# Optimising a three-helix minibinder against a MarR family transcriptional regulator

The target is a MarR family transcriptional regulator from Xanthomonadaceae. The site chosen on it poses a mixed chemical problem: a greasy patch lies among both basic and acidic side chains, so a binder must bury hydrophobic surface while placing each charge opposite its complement. Structures and binding outcomes here are all computed, not measured, so every effect on binding is a prediction.

Target sequence: MAFKRHPSELAKFIQNAKGENCVRARLWYAMRVLRSFTVSDLLAVAEIENRRTTSSFLNTLARAGFLVARRGNRGRREETSFRLARNSGPQCPAVLRNGAAVWDFNTNTEHPVK

Starting binder, 66 residues: QPISAKEWNRRFFRSLVKVMRRKGIEMSKKYREKLKKIFKENPNPEDIEKEIQEILEEVLEENKKQ

On the target, Y29, A30, V33 and V45 form the greasy patch. R26, R32 and R35 supply positive charge; D41 and E47 supply negative charge. In the starting model, the binder's helix 1 covers most of this surface with W8, F12, L16 and V19, while R11, R22 and K23 pair with the acids. Helix 3 adds P45, E49, Q53 and L56. Each round below tests substitutions on the template, the best design so far.

## Round 1: F39Y

The first substitution is F to Y at position 39, in helix 2 of the binder, where F39 only grazes target Y29. With Y39 in place, the binder plausibly binds the target better, and the substitution enters the template. Y39 now packs against Y29 and hydrogen-bonds to it. The added hydroxyl probably helps, since it gives an aromatic residue a polar partner.

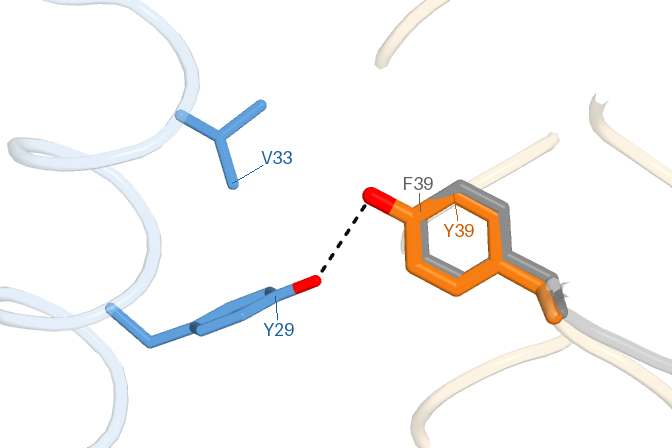
Close-up of F39Y, with the old side chain in gray, the new one in orange, and target residues Y29 and V33 in blue. Each close-up shows one of several predicted models, with close polar atoms joined by dashes; the text goes by what most predictions agree on, which may be fewer bonds.

## Round 2: V19I, Q53E and N63A

Three substitutions come together. V19 (helix 1) packs on target D41 and V45; Q53 (helix 3) hydrogen-bonds to the backbone of R32; N63, further along helix 3, has no steady contact. The interaction made by this variant is predicted to lose a great deal of strength against the template, which stays unchanged. The model offers no reliable placement for the new side chains, so the contacts cannot say which substitution does the damage.

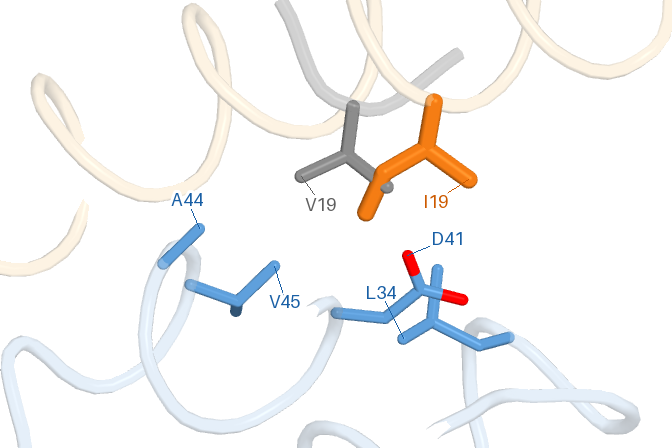
Close-up of V19I, with target residues L34, D41, A44 and V45.

## Round 3: F12V

F12, in helix 1, packs on target Y29, A30, V33 and V45. Here it becomes V. The binder's predicted affinity slips, and F12 is retained. V12 still reaches A30, V33 and V45 but not Y29. The pose also shifts: the I3 backbone gains a hydrogen bond to R26 and W8 reaches V45, while S15 loses its hydrogen bond to the A44 backbone, V19 its contact with V45, and K23 its salt bridge with D41. The smaller, non-aromatic side chain probably fills the patch less well.

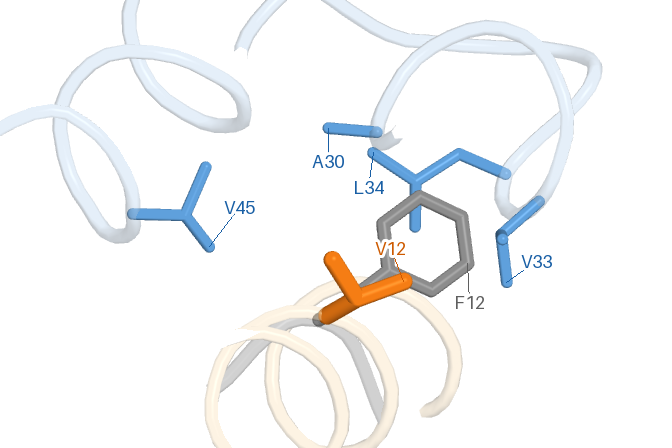
Close-up of F12V, the old binder laid onto the new pose, with target residues A30, V33, L34 and V45.

## Round 4: S15T, K23R and P45S

S15 hydrogen-bonds to the backbone of target A44 and packs on V45; K23 forms a salt bridge with D41; P45, in helix 3, packs on Y29. They become T, R and S. The combination is predicted to be strongly unfavorable for binding, so the template stands. No trustworthy interface emerges for the variant. K23R even preserves the positive charge, and nothing here separates its effect from the other two.

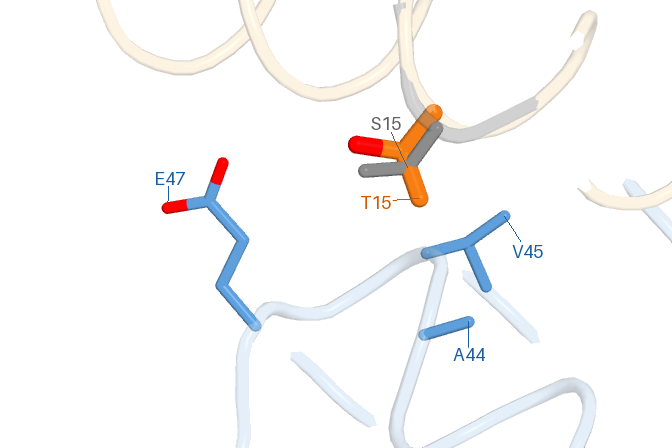
Close-up of S15T, with target residues A44, V45 and E47.

## Round 5: R11Y

R11, in helix 1, packs on target E47 and forms a salt bridge with it. Compared with the template, R to Y at position 11 is predicted to reduce affinity for the target, and R11 stays. Y11 still packs on E47, but the salt bridge is gone. Losing a positive charge beside an acid is the likely cost.

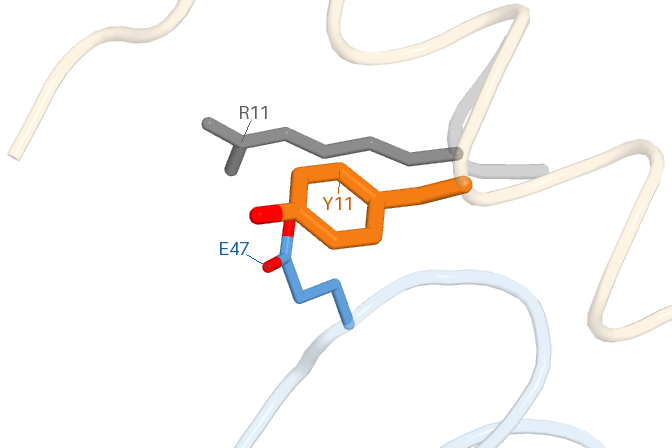
Close-up of R11Y, with target residue E47.

## Round 6: I48L

I48 lies in helix 3 without a steady contact to the target, and it becomes L. Predicted binding improves over the template, which now carries L48. The new residue makes no steady contact either; the recorded change is at its neighbour E46, which now packs on target Y29. The benefit may therefore be indirect, though the contacts do not establish how it arises.

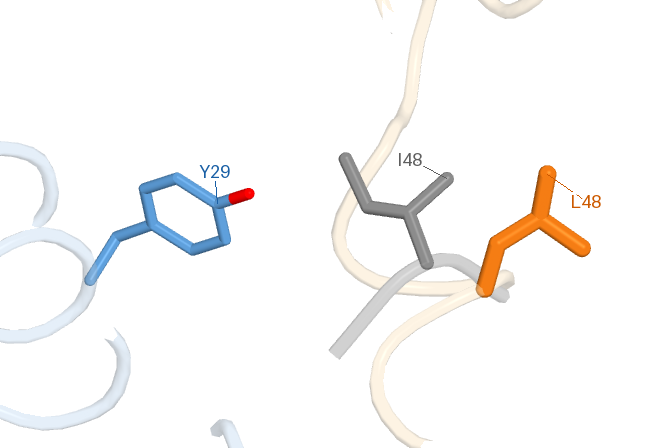
Close-up of I48L, with target residue Y29.

## Round 7: R11N, Y39F and I52L

This round replaces R11, with its salt bridge to target E47; Y39, which packs on and hydrogen-bonds to Y29; and I52, a helix 3 residue that just brushes Y29. The modelled outcome is that the triple variant binds the target much worse, and none of its substitutions is kept. Its interface is not resolved with any confidence. Two of the changes remove polar or charged groups that were in use, which may contribute, but their shares cannot be divided.

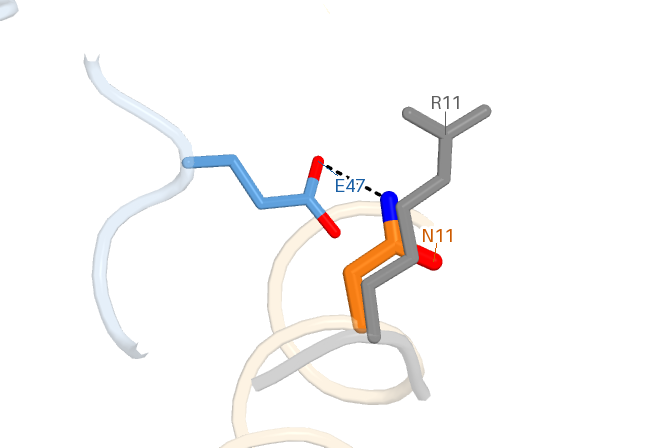
Close-up of R11N, with target residue E47.

## Round 8: P45N

P45, at the helix 3 end of the interface, packs on target Y29; N now replaces it alone. The interaction is predicted to lose strength heavily against the template, and P45 remains. The model gives no dependable position for N45. A plausible reason is that a polar amide is a poorer partner than proline for the aromatic face of Y29.

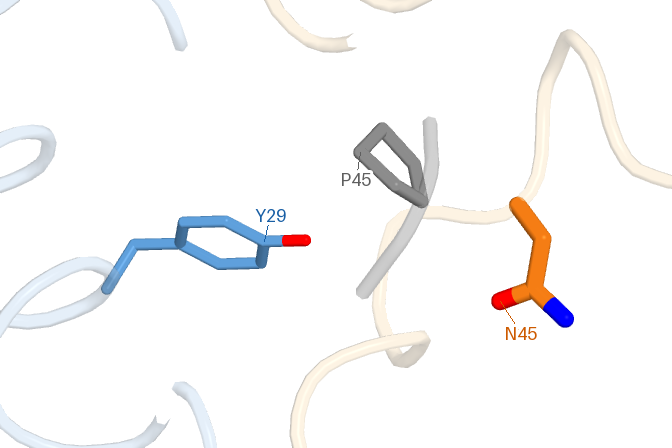
Close-up of P45N, with target residue Y29.

## Round 9: F12I, R22Y and E49Q

F12 fills the patch around target Y29, A30, V33 and V45; R22 (helix 1) pairs with D41; E49 (helix 3) pairs with R32. They become I, Y and Q. Predicted affinity slips sharply, leaving the template as it was. With no credible pose to inspect, blame cannot be assigned, though the set removes one aromatic ring from the patch and two charges that had partners.

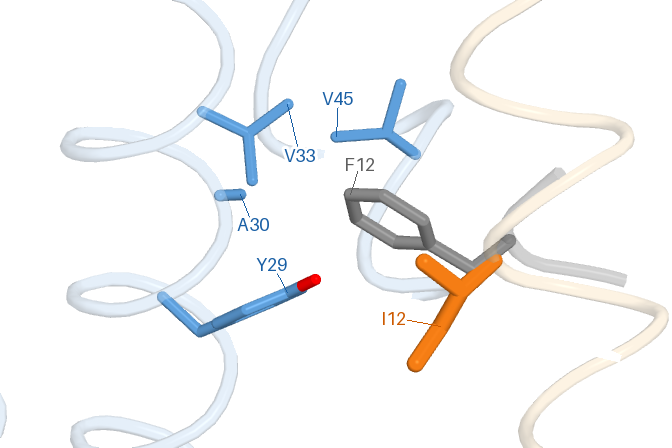
Close-up of F12I, the variant laid onto the earlier design's pose, with target residues Y29, A30, V33 and V45.

## Round 10: R22M, Y39L and E46R

R22 pairs with target D41, Y39 packs on and hydrogen-bonds to Y29, and E46 packs on Y29. The substitutions are M, L and R respectively. Together they are computed to be very unfavorable for binding, and all three are dropped. The variant's contacts are again unresolved. Losing the charge at 22 and the hydroxyl at 39 could both matter, but the round isolates neither.

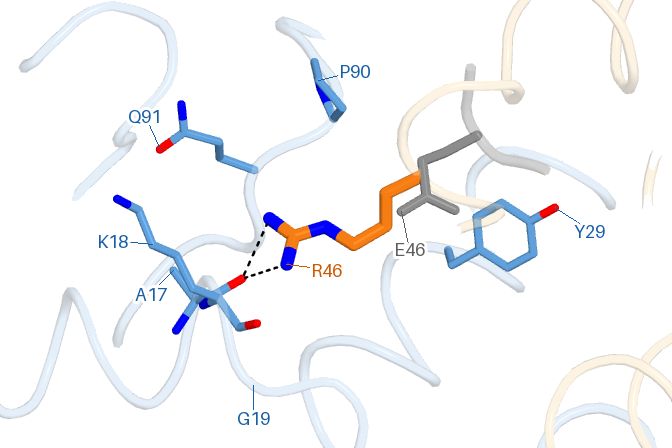
Close-up of E46R, with target residues A17, K18, G19, Y29, P90 and Q91.

## Round 11: L56V

L56, in helix 3, lightly touches target V33. Trimming it to V is predicted to reduce affinity for the target by a wide margin, so L56 stays. No confident arrangement is available for V56. The shorter side chain may reach V33 less well, but so light a contact does not readily explain so large an effect.

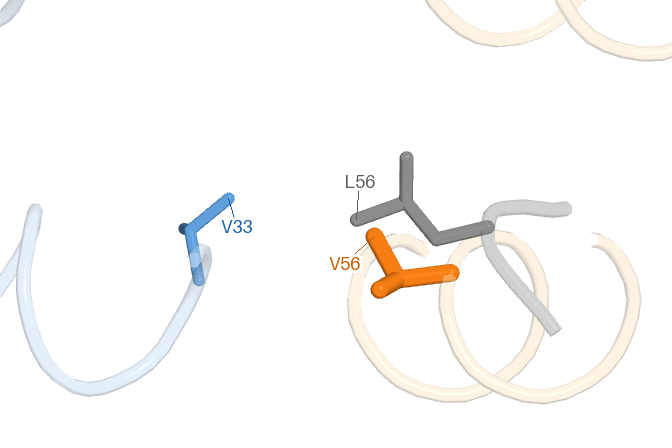
Close-up of L56V, with target residue V33.

## Round 12: E46T

E46 packs on target Y29, and here T replaces it alone. Predicted binding deteriorates versus the template, which keeps E46. T46 packs on P90 instead of Y29, and E49 adds packing on R32. The new contacts evidently do not compensate in the model; loss of the Y29 contact is the likeliest reason.

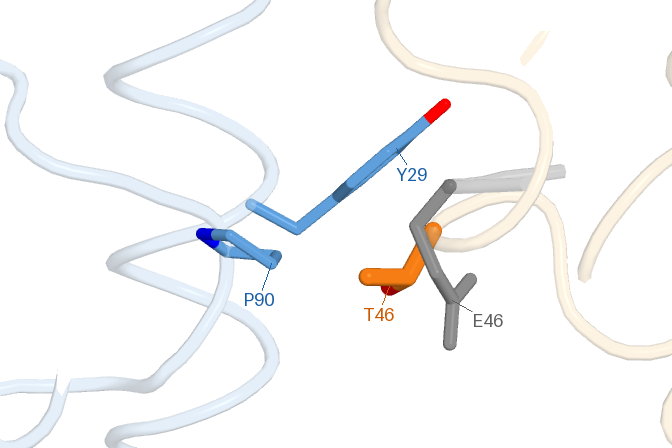
Close-up of E46T, with target residues Y29 and P90.

## Round 13: V19A

V19 packs on target D41 and V45, and A now takes its place. The variant plausibly binds the target much worse, and V19 is retained. A19 loses D41 and only skims V45. Alanine is probably too small to fill the space.

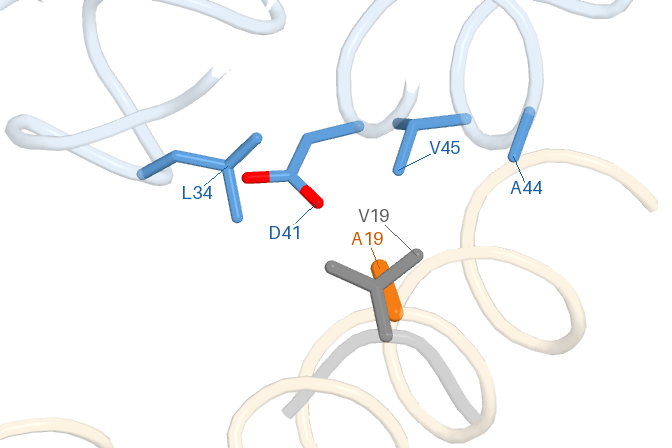
Close-up of V19A, with target residues L34, D41, A44 and V45.

## Round 14: Q53N

Q53 hydrogen-bonds to the backbone of target R32 and V33 and packs on R35. N carries the same amide on a shorter side chain. The interaction is predicted to lose much of its strength against the template, so Q53 stays. N53 keeps only a faint contact with R35 and neither hydrogen bond, which suggests that the amide needs glutamine's reach.

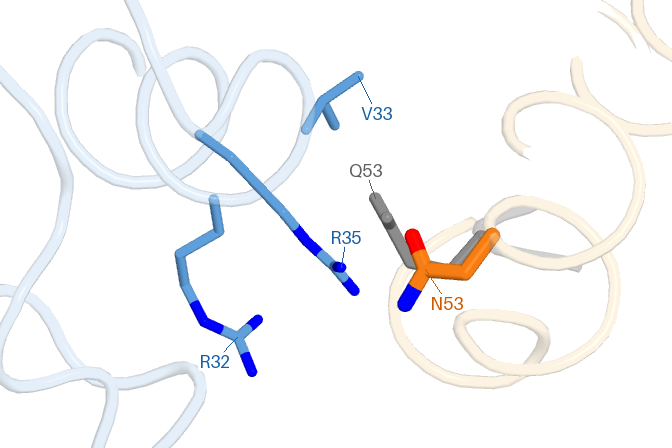
Close-up of Q53N, with target residues R32, V33 and R35.

## Round 15: S15R, M20Y and L60E

S15 hydrogen-bonds to the backbone of target A44 and packs on V45, whereas M20 (helix 1) and L60 (helix 3) have no steady contact. They become R, Y and E. The binder's predicted affinity climbs steeply, and all three enter the template. R15 packs on A44, V45 and E47 and forms a salt bridge with E47; Y20 packs on L34; E60 forms a salt bridge with R35; L16 also gains V45. The added charges suit their partners, but the gain belongs to the set, not to any one member.

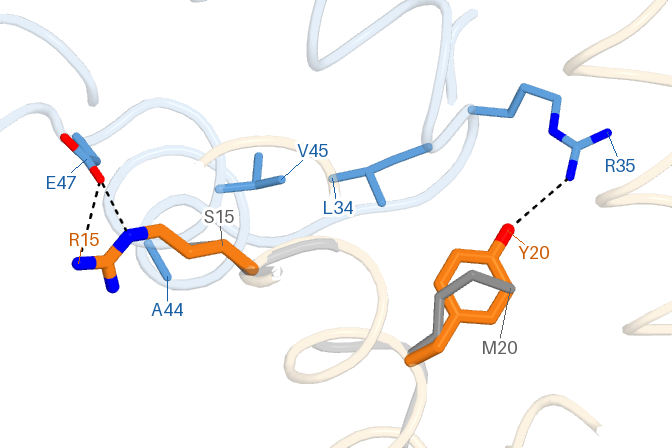
Close-up of S15R and M20Y, with target residues L34, R35, A44, V45 and E47.

## Round 16: R15L, K23Q and E57S

R15 packs on target A44, V45 and E47 and pairs with E47; K23 pairs with D41; E57, in helix 3, pairs with R35. They become L, Q and S. The combination is predicted to be markedly unfavorable for binding, and the template is unchanged. The interface cannot be modelled reliably. Each substitution removes a charge engaged in a salt bridge, a likely shared weakness, though their separate costs remain unknown.

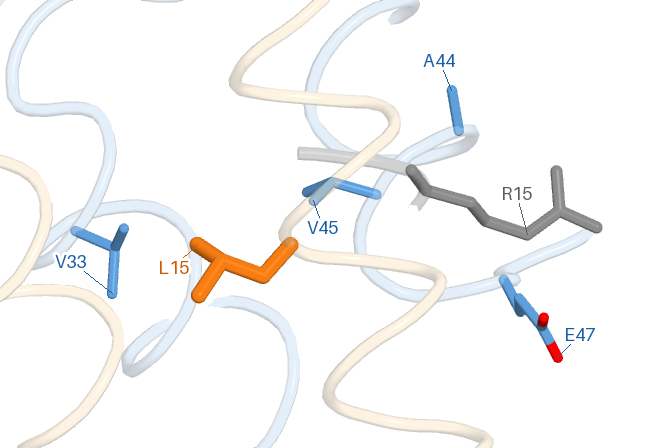
Close-up of R15L, the variant laid onto the earlier design's pose, with target residues V33, A44, V45 and E47.

## The final design

The best design is the template from round 15, carrying F39Y, I48L, S15R, M20Y and L60E. It is predicted to bind far better than the starting binder.

Final binder sequence: QPISAKEWNRRFFRRLVKVYRRKGIEMSKKYREKLKKIYKENPNPEDLEKEIQEILEEVEEENKKQ

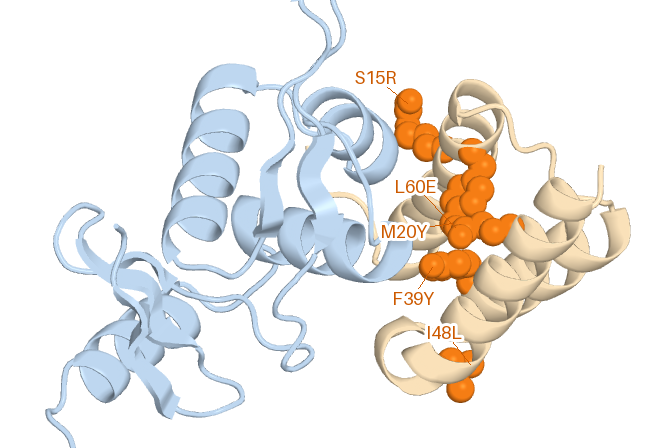
The whole final complex, with the target in pale blue, the binder in pale orange, and side chains that differ from the start as orange spheres.

## What this target wants from a binder

The predictions favor an aromatic residue at position 12 over the patch of Y29, A30, V33 and V45: V alone is worse, and I appears only in a losing combination. Position 19 favors V over the smaller A, while I remains unresolved. Around Y29, they favor Y at 39, P at 45 and E at 46. L at 56 is preferred to V, for reasons the contacts leave partly open.

Charge should complement the target. R11 suits E47, and its replacement by Y is costly. R15 also pairs with E47, while R22 and K23 face D41; support for these three comes from combined substitutions, so it is weaker. On helix 3, E49 pairs with R32, and E57 and E60 with R35, with the same reservation. Q53 needs both its amide and its length, as N falls short; E was tested only in company.

What the predictions advise against is shrinking side chains that fill the patch, removing charges that have partners, and trading P45 for a polar residue. I48L adds a caution: a residue without steady contact can still alter predicted binding.